User: I want to learn what makes a nanobody better against one particular protein. The target is a transcriptional regulator with an XRE-family helix-turn-helix domain, from Spelaeicoccus albus. Here are the starting sequences, with residues numbered sequentially along each chain.
Target: MRHPKIRERVAANIRARRIEAGLSQEQLAKLAGVERKTINRTEAIRTSPRIDVLGAIAEALNSSVEDLIRAD
Starting nanobody: QVQLVESGGGLVQPGGSLRLSCAASRSLDSFLVMGWYRQAPGKERESVASHFSNGSTDYADSVKGRFTISRDNAKNTVYLQMNSLKPEDTAVYYCTTFERGRRPASWGQGTQVTVSS

In silico complex, binder last:
Amino acid sequence: MRHPKIRERVAANIRARRIEAGLSQEQLAKLAGVERKTINRTEAIRTSPRIDVLGAIAEALNSSVEDLIRAD
Amino acid sequence: QVQLVESGGGLVQPGGSLRLSCAASRSLDSFLVMGWYRQAPGKERESVASHFSNGSTDYADSVKGRFTISRDNAKNTVYLQMNSLKPEDTAVYYCTTFERGRRPASWGQGTQVTVSS
């Protein structure tokens, strides 16, 4: 896995925002227009989402790609 | 900030029914998701039912066919109709909303549902 720290950071940021929003992984997937497994694998650091998928997740979370990528 | 007030919980026998209500302090039009979570003693909080702004709904597998989420926009209220209740449904039930452009989600204080003979 190249760049494991950025994948870990994105996973942690998505999970934190999702919990703050009171959303299950399935609910977030529905809002973002992606499959539930996409959310699950991204949060589990099993995949690196494409930039457009990350954008959809960010919008669903009332957030931004910048917020999901940046360090705490 | 939206205020959420749950009501309708109580003690009911197995096989019985209850209807939970969640009154919001403002119009439901801006809510992306409105839903119900529950938490039993010693367990993690779990999603039970969700109503999305596009009209679609989603349910936990354990409640499909028994629970129905609905909303009344005129009353700013979301309902959870719970039929064929089982002891496993015993929990505190929380109403939640996630509103467009706002973070975090809003949560009610919860209402106790107890299913016992």
């Amino acid at each position: 896995m190249r760049h494991p720290k950025i994948r870990e950071r994105v996973a942690a940021n998505i999970r934190a925002r999702r919990i703050e929003a009171g959303l299950s992984q399935e609910q977030l997937a529905k809002l973002a227009g992606v499959e539930r497994k996409t959310i699950n694998r991204t949060e589990a650091i099993r995949t690196s989402p494409r930039i457009d998928v990350l954008g959809a997740i960010a919008e669903a979370l009332n957030s931004s790609v910048e917020d999901l990528i940046r360090a705490d | 900030q939206v205020q959420l007030v749950e009501s309708g919980g109580g003690l009911v026998q197995p096989g019985g029914s209850l209807r939970l209500s969640c009154a919001a302090s403002r119009s439901l039009d801006s809510f992306l998701v409105m839903g119900w979570y529950r938490q039993a003693p010693g367990k993690e909080r779990e999603s039970v039912a969700s109503h999305f702004s596009n009209g679609s709904t989603d349910y936990a597998d354990s409640v499909k066919g028994r629970f129905t989420i609905s909303r009344d926009n005129a009353k700013n209220t979301v309902y959870l109709q719970m039929n064929s209740l089982k002891p496993e449904d015993t929990a505190v039930y929380y109403c939640t909303t996630f509103e467009r452009g706002r973070r975090p989600a809003s949560w009610g204080q919860g209402t106790q549902v107890t299913v016992s003979s």
How does this design sit?

Model: Helix-turn-helix domains typically bind DNA. The nanobody covers target helix residues such as Glu20, Gln27, Lys30 and Leu31, plus the loop at Gly22 to Ser24 and Asn62. In CDR2, binder Ser50 hydrogen-bonds to Gln27, and Phe52 lies over Gln27, Lys30 and Leu31. In CDR3, binder Phe98 fills a greasy patch of Ala21, Leu23, Leu31 and Leu61, while the backbones of Glu99, Gly101 and Arg102 hydrogen-bond to Asn62. Framework Tyr37 hydrogen-bonds to Gln27 and to the backbone of Gly22. Structures and outcomes alike are computed, not measured in a lab. This design is the first reference.

User: Start at the end of CDR3. What does the swap A105V do?

Model: Binder Ala105 shares a backbone-to-backbone hydrogen bond with target Glu20 and rests against Ala21. The mutant is predicted to bind more weakly, so the reference stays. Its placement is too uncertain to read new contacts. Valine's extra bulk may be hard to fit this close to the target.

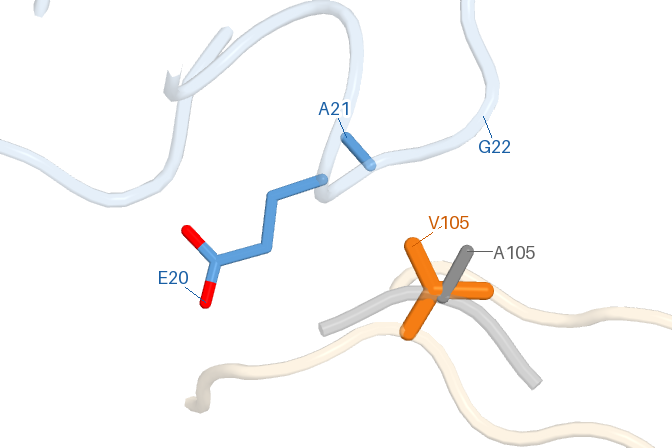
A105V, with the old side chain in gray, the new one in orange and target residues Glu20, Ala21 and Gly22 in blue. In every panel, a dashed line is a polar contact in that particular model; the text counts only contacts that most of the models share.

User: Now CDR2: F52L?

Model: Phe52 covers target Gln27, Lys30 and Leu31. The mutant ranks about level with the reference, which is kept. Leu52 touches the same three residues, and binder Asp58 gains a salt bridge with Lys30. Both side chains are greasy, which probably explains the small effect.

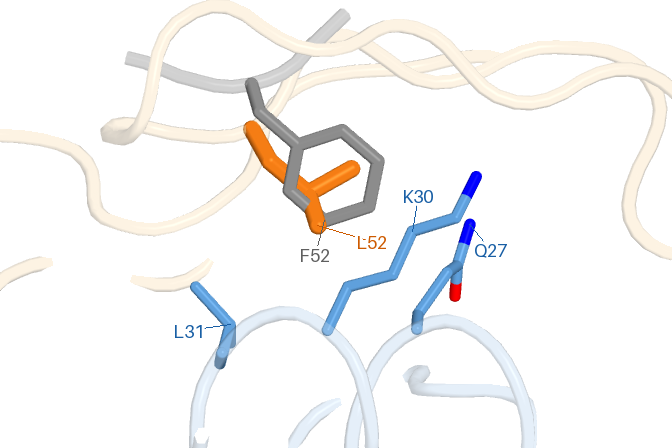
F52L beside target Gln27, Lys30 and Leu31.

User: Back to position 105, this time with A105Y?

Model: The starting contacts are again the backbone pairing with Glu20 and the touch on Ala21. This mutant ranks lower, and the reference holds. No dependable pose emerges, so the fate of those contacts is unknown. A large aromatic ring is probably too big for this spot.

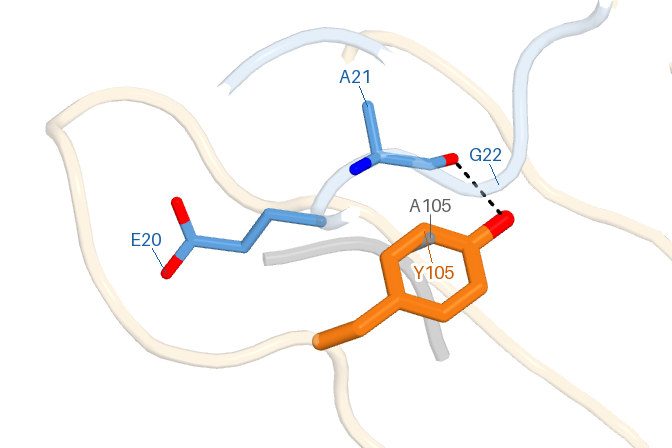
A105Y near target Glu20, Ala21 and Gly22.

User: What about S56D, in CDR2?

Model: Ser56 hydrogen-bonds to target Lys30. Swapping it leaves the predicted ranking about where it was, and the reference is unchanged. Asp56 makes no lasting contact, even though its charge is opposite to that of Lys30. The lost hydrogen bond was probably worth little.

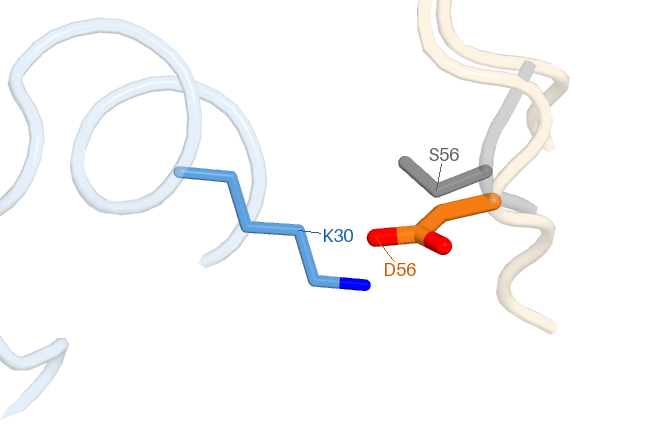
S56D and target Lys30.

User: Try two CDR2 swaps together, F52R and T57P.

Model: Phe52 covers Gln27, Lys30 and Leu31, and the backbone of Thr57 hydrogen-bonds to Lys30. The double mutant is predicted to bind more weakly, so the reference remains. The model gives no trustworthy placement. Arginine would bring positive charge towards Lys30, and proline cannot donate a backbone hydrogen bond, but the pair doesn't show which swap matters.

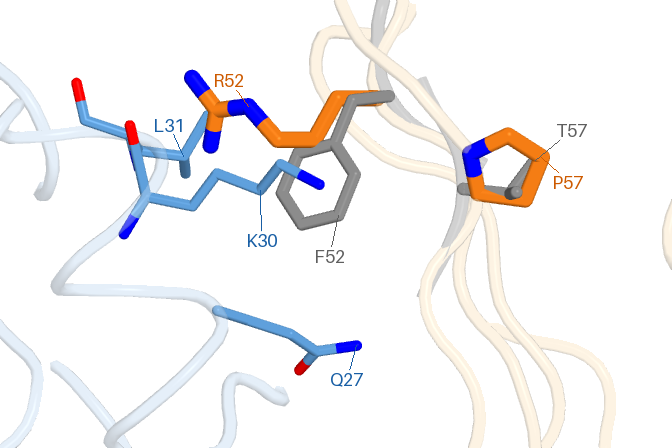
F52R and T57P laid onto the reference pose, with target Gln27, Lys30 and Leu31.

User: And S56T, a gentler change at 56?

Model: The contact at stake is Ser56's hydrogen bond to Lys30. Again the mutant and the reference come out roughly equal, and the reference carries on. Thr56 keeps no stable contact with the target. As with aspartate, this suggests that the hydrogen bond contributes little.

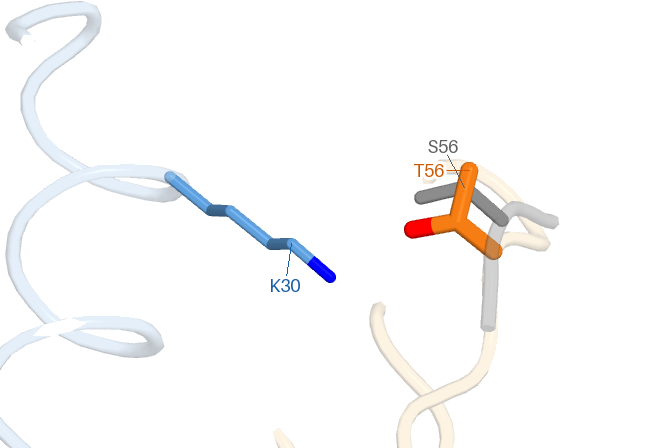
S56T and target Lys30.

User: Next, F52D in CDR2 with E99T in CDR3?

Model: Phe52 has its greasy contacts with Gln27, Lys30 and Leu31; Glu99 uses its backbone to hydrogen-bond to Asn62. This pair ranks lower and is not carried forward. Its pose is unreliable. Aspartate is a poor match for Leu31, which may contribute, but the two swaps cannot be separated.

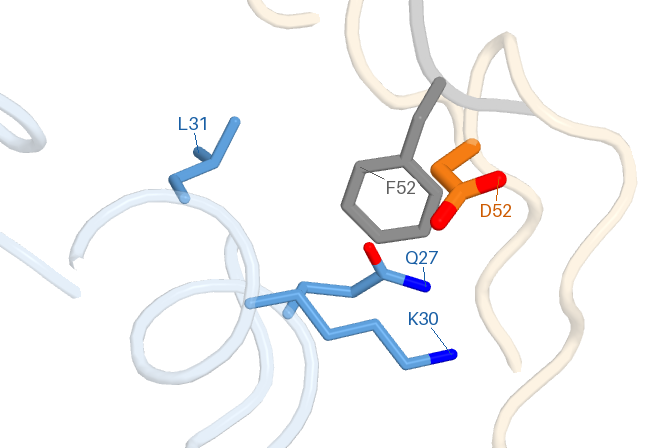
F52D near target Gln27, Lys30 and Leu31.

User: R100Y, in the middle of CDR3?

Model: Arg100 only grazes target Asn62. Even so, the mutant is predicted to bind more weakly, and the reference stands. The new side chain can't be placed with confidence, and so slight an original contact doesn't explain the drop.

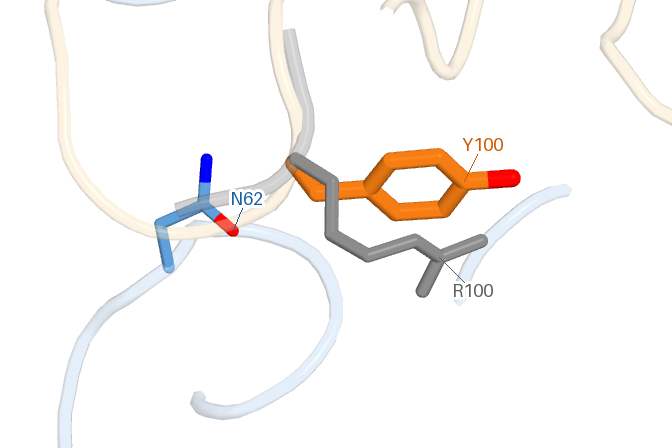
R100Y laid onto the reference pose, with target Asn62.

User: Then R103E, a charge reversal in CDR3?

Model: Arg103 lies against target Glu20 and Asn62, with the like charge of Arg17 close by. The mutant ranks below the reference, which is retained. The predicted pose is too unsure to show what Glu103 touches. One plausible cause is repulsion between the new negative charge and Glu20.

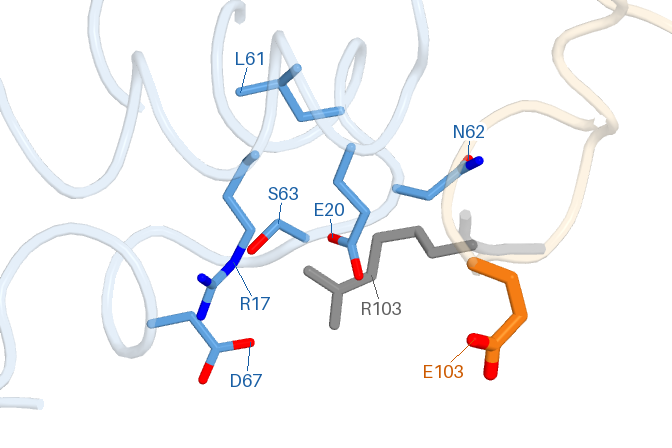
R103E laid onto the reference pose, with target Arg17, Glu20, Leu61, Asn62, Ser63 and Asp67.

User: Next door, P104A?

Model: Pro104 rests on target Glu20. This mutant is predicted to bind far more tightly and becomes the new reference. Ala104 still touches Glu20, Asp58 gains a salt bridge with Lys30, and Arg103 lets go of Asn62. Alanine is smaller and less rigid than proline, which may help the loop settle, though the contacts don't prove it.

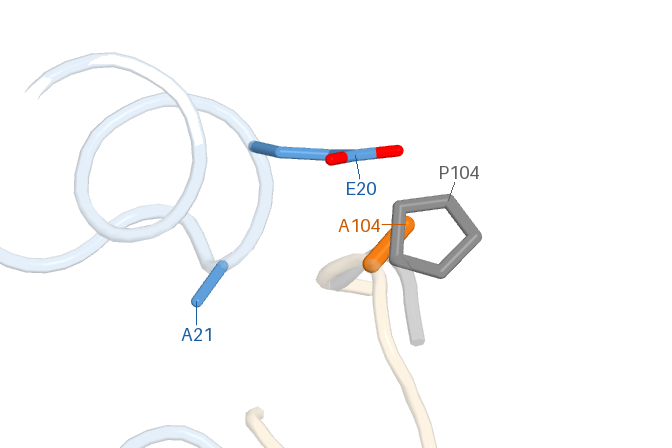
P104A with target Glu20 and Ala21.

User: On the P104A reference, what does R102T do?

Model: Arg102 hydrogen-bonds to Asn62 through its backbone. The mutant ranks about the same, so the P104A design stays as the reference. Thr102 keeps that bond, while the Thr57 backbone bond to Lys30 and Phe98's contact with Leu31 disappear. The side chain at 102 probably matters little because the backbone does the bonding.

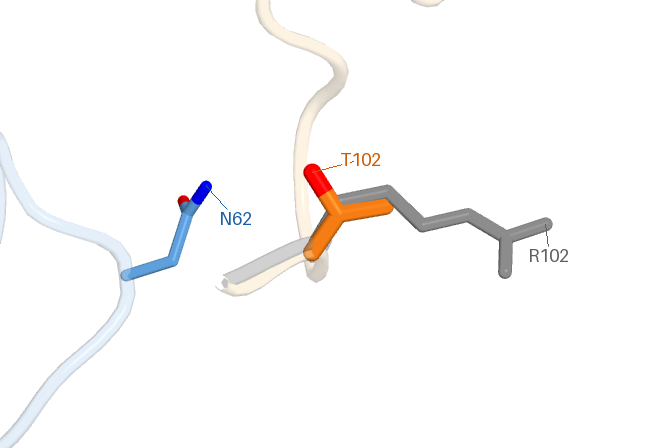
R102T and target Asn62.

User: Does R103E behave differently on this reference?

Model: Here Arg103 has a salt bridge with Glu20 and packs against it, still near Arg17. The mutant is predicted to bind far more weakly, and the reference is kept. Glu103 does pair with Arg17, but it now sits near the like charges of Glu20 and Asp67. Ser50's packing on Gln27 and the Asp58 salt bridge with Lys30 are also lost. The new repulsion probably outweighs the new pairing.

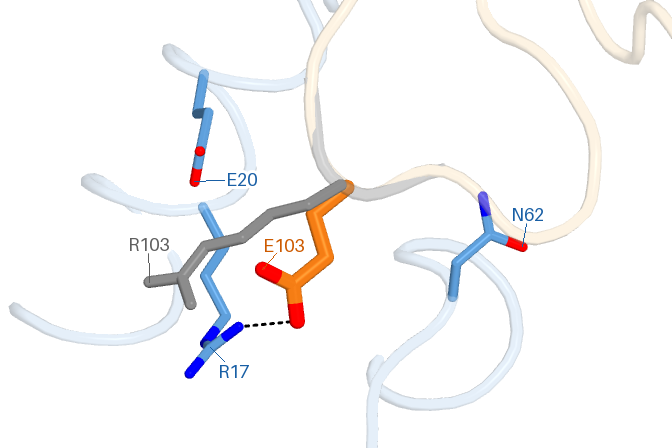
R103E among target Arg17, Glu20 and Asn62.

User: Two CDR2 swaps next: S50P and D58N.

Model: Ser50 hydrogen-bonds to Gln27 and packs on it; Asp58 forms a salt bridge with Lys30, despite having Glu26 nearby. The double mutant ranks far lower, leaving the reference in place. No firm pose is available. Proline lacks serine's hydroxyl and asparagine lacks aspartate's charge, so either swap, or both, could be responsible.

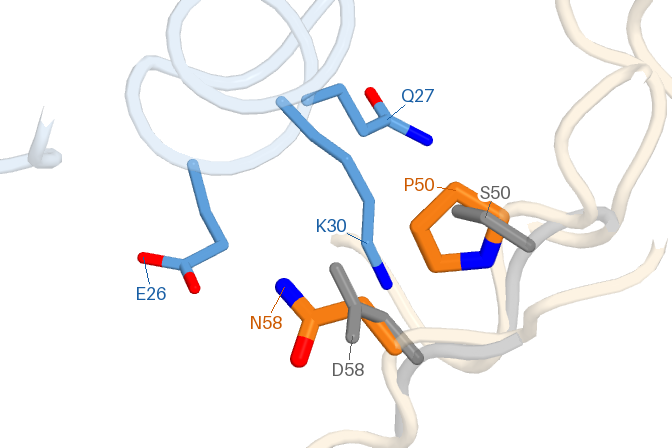
S50P and D58N laid onto the reference pose, with target Glu26, Gln27 and Lys30.

User: Position 105 again, now A105G?

Model: Ala105 has the same backbone pairing with Glu20 and touch on Ala21. The mutant is predicted to bind more tightly, so P104A plus A105G is the new reference. Gly105 keeps the backbone bond but not the Ala21 contact. Arg103 now reaches Arg17 and framework Trp107 meets Gly22, while the Thr57 and Asp58 links to Lys30 drop out. Less bulk may allow a closer fit.

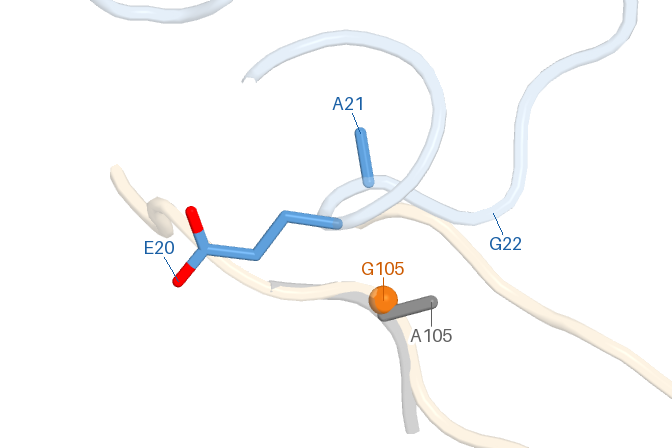
A105G with target Glu20, Ala21 and Gly22.

User: On that reference, take F98Y and R103N together.

Model: Phe98 packs on Ala21, Leu23, Leu61 and Asn62; Arg103 packs on Arg17 and Glu20 and has a salt bridge with Glu20. The pair ranks far lower, and the reference holds. Tyr98 keeps most of the greasy contacts, adds Leu31, and hydrogen-bonds to Asn62 and the backbone of Leu61. Asn103 hydrogen-bonds to Arg17 but, being uncharged, cannot keep the salt bridge. That loss is a likely factor, though the pair leaves the blame unsettled.

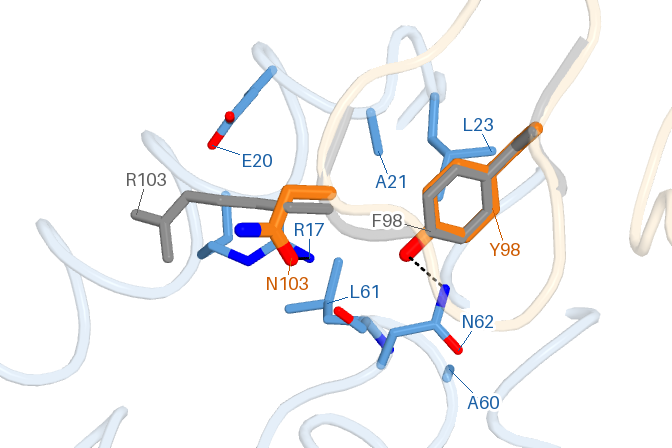
F98Y and R103N with target Arg17, Glu20, Ala21, Leu23, Ala60, Leu61 and Asn62.

User: S50Y, in CDR2?

Model: Ser50 both hydrogen-bonds to Gln27 and packs on it. The mutant is predicted to bind far more weakly, so nothing is carried forward. Its pose is not credible enough to interpret. Tyrosine also has a hydroxyl, so its much greater size is the likelier problem.

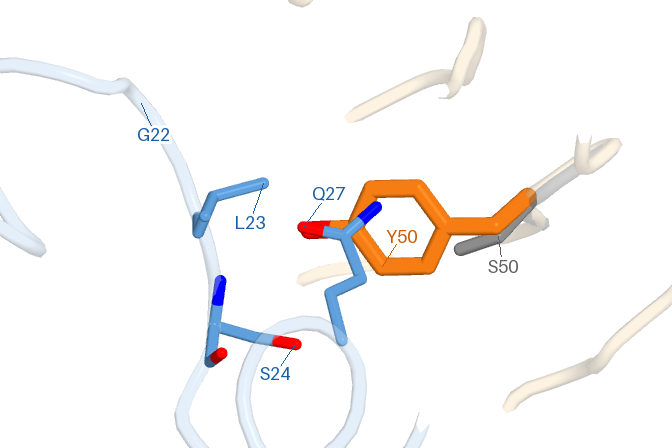
S50Y laid onto the reference pose, with target Gly22, Leu23, Ser24 and Gln27.

User: And F52Y alone?

Model: Phe52 still covers Gln27, Lys30 and Leu31. The mutant and the reference are nearly tied, and the reference stays. Tyr52 makes the same contacts, and the Asp58 salt bridge with Lys30 returns. Keeping an aromatic ring probably preserves the packing.

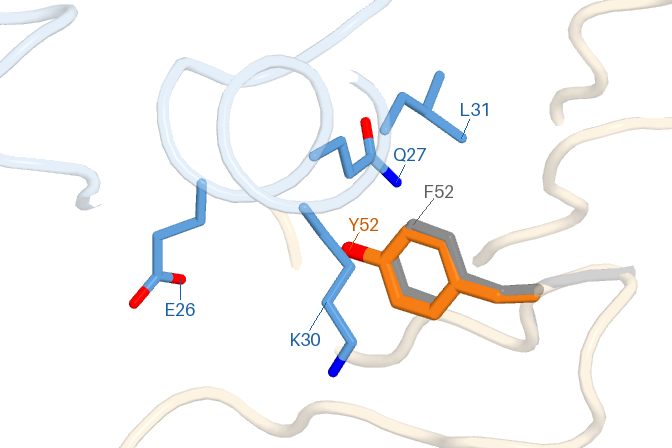
F52Y with target Glu26, Gln27, Lys30 and Leu31.

User: Now F52Y with R103V.

Model: Phe52 has those same three contacts, and Arg103 holds its salt bridge with Glu20 while touching Arg17. This double mutant ranks far lower and is dropped. Tyr52 packs as Phe52 did and Asp58 again pairs with Lys30, but Val103 only touches Glu20. Since F52Y alone changes little, the loss points to R103V, probably through the missing positive charge.

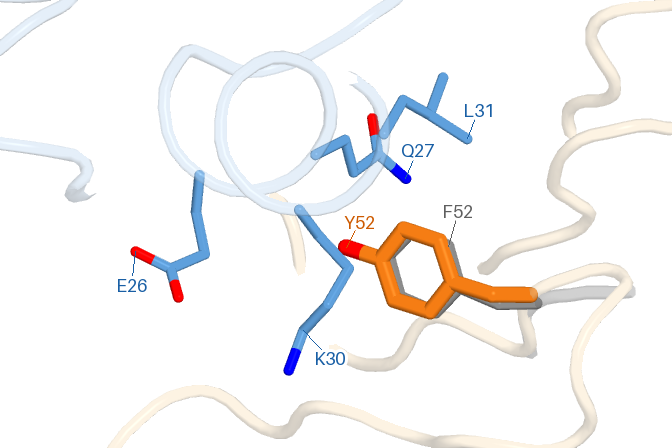
F52Y from this double mutant, with target Glu26, Gln27, Lys30 and Leu31.

User: Finally, F52Y with T97L, at the start of CDR3?

Model: Phe52 is as before, and Thr97 comes only marginally near Ala21. The pair is predicted to bind more tightly and becomes the reference. Tyr52 keeps its packing, Asp58 regains Lys30, and Phe98 loses Asn62. Leu97 has no stable target contact. F52Y alone is neutral, so T97L seems to matter, by itself or in combination, but the contacts don't show how.

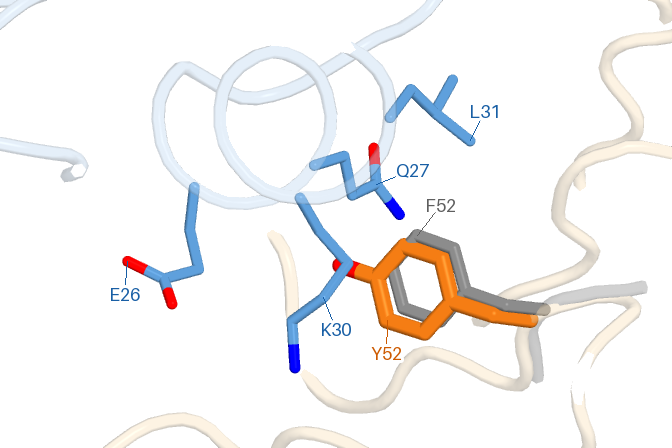
F52Y from the F52Y and T97L pair, with target Glu26, Gln27, Lys30 and Leu31.

User: So which design is best overall?

Model: That last reference, which carries F52Y, T97L, P104A and A105G. It is predicted to bind far more tightly than the starting design, with a confident modelled interface.
Final nanobody: QVQLVESGGGLVQPGGSLRLSCAASRSLDSFLVMGWYRQAPGKERESVASHYSNGSTDYADSVKGRFTISRDNAKNTVYLQMNSLKPEDTAVYYCTLFERGRRAGSWGQGTQVTVSS

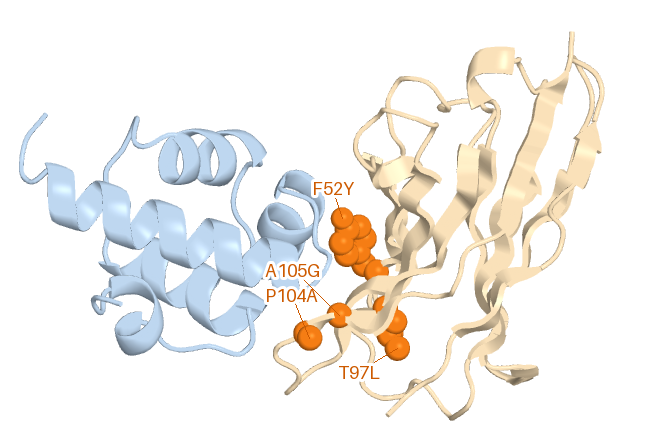
The whole final complex, with the target in pale blue, the binder in pale orange and the side chains that differ from the start as orange spheres.

User: What does this target want from a binder?

Model: The predictions favor a small polar Ser50 against Gln27; tyrosine there ranks far lower, as does proline paired with D58N. Position 52 wants a greasy or aromatic side chain over Gln27, Lys30 and Leu31: phenylalanine, leucine and tyrosine rank alike, while arginine and aspartate appear only in losing pairs. Asp58 is worth keeping for Lys30, though it is tested only alongside S50P.

In CDR3, Phe98 suits the patch of Ala21, Leu23, Leu31 and Leu61; tyrosine is tried only with R103N, so its own effect is open. Position 103 calls for a positive charge facing Glu20: glutamate loses twice, and valine appears to lose too. Keep 105 tiny, with glycine ahead of alanine and bulkier valine and tyrosine behind, and prefer alanine to proline at 104. Arg100 ranks above tyrosine for reasons the contacts leave unclear.

The backbones of 99, 101 and 102 serve Asn62, and the side chain at 102 looks flexible, as does position 56. Leu97 belongs to a winning pair, but its own share is unproven. Above all, avoid bulk at 50 and 105, and negative charge at 103.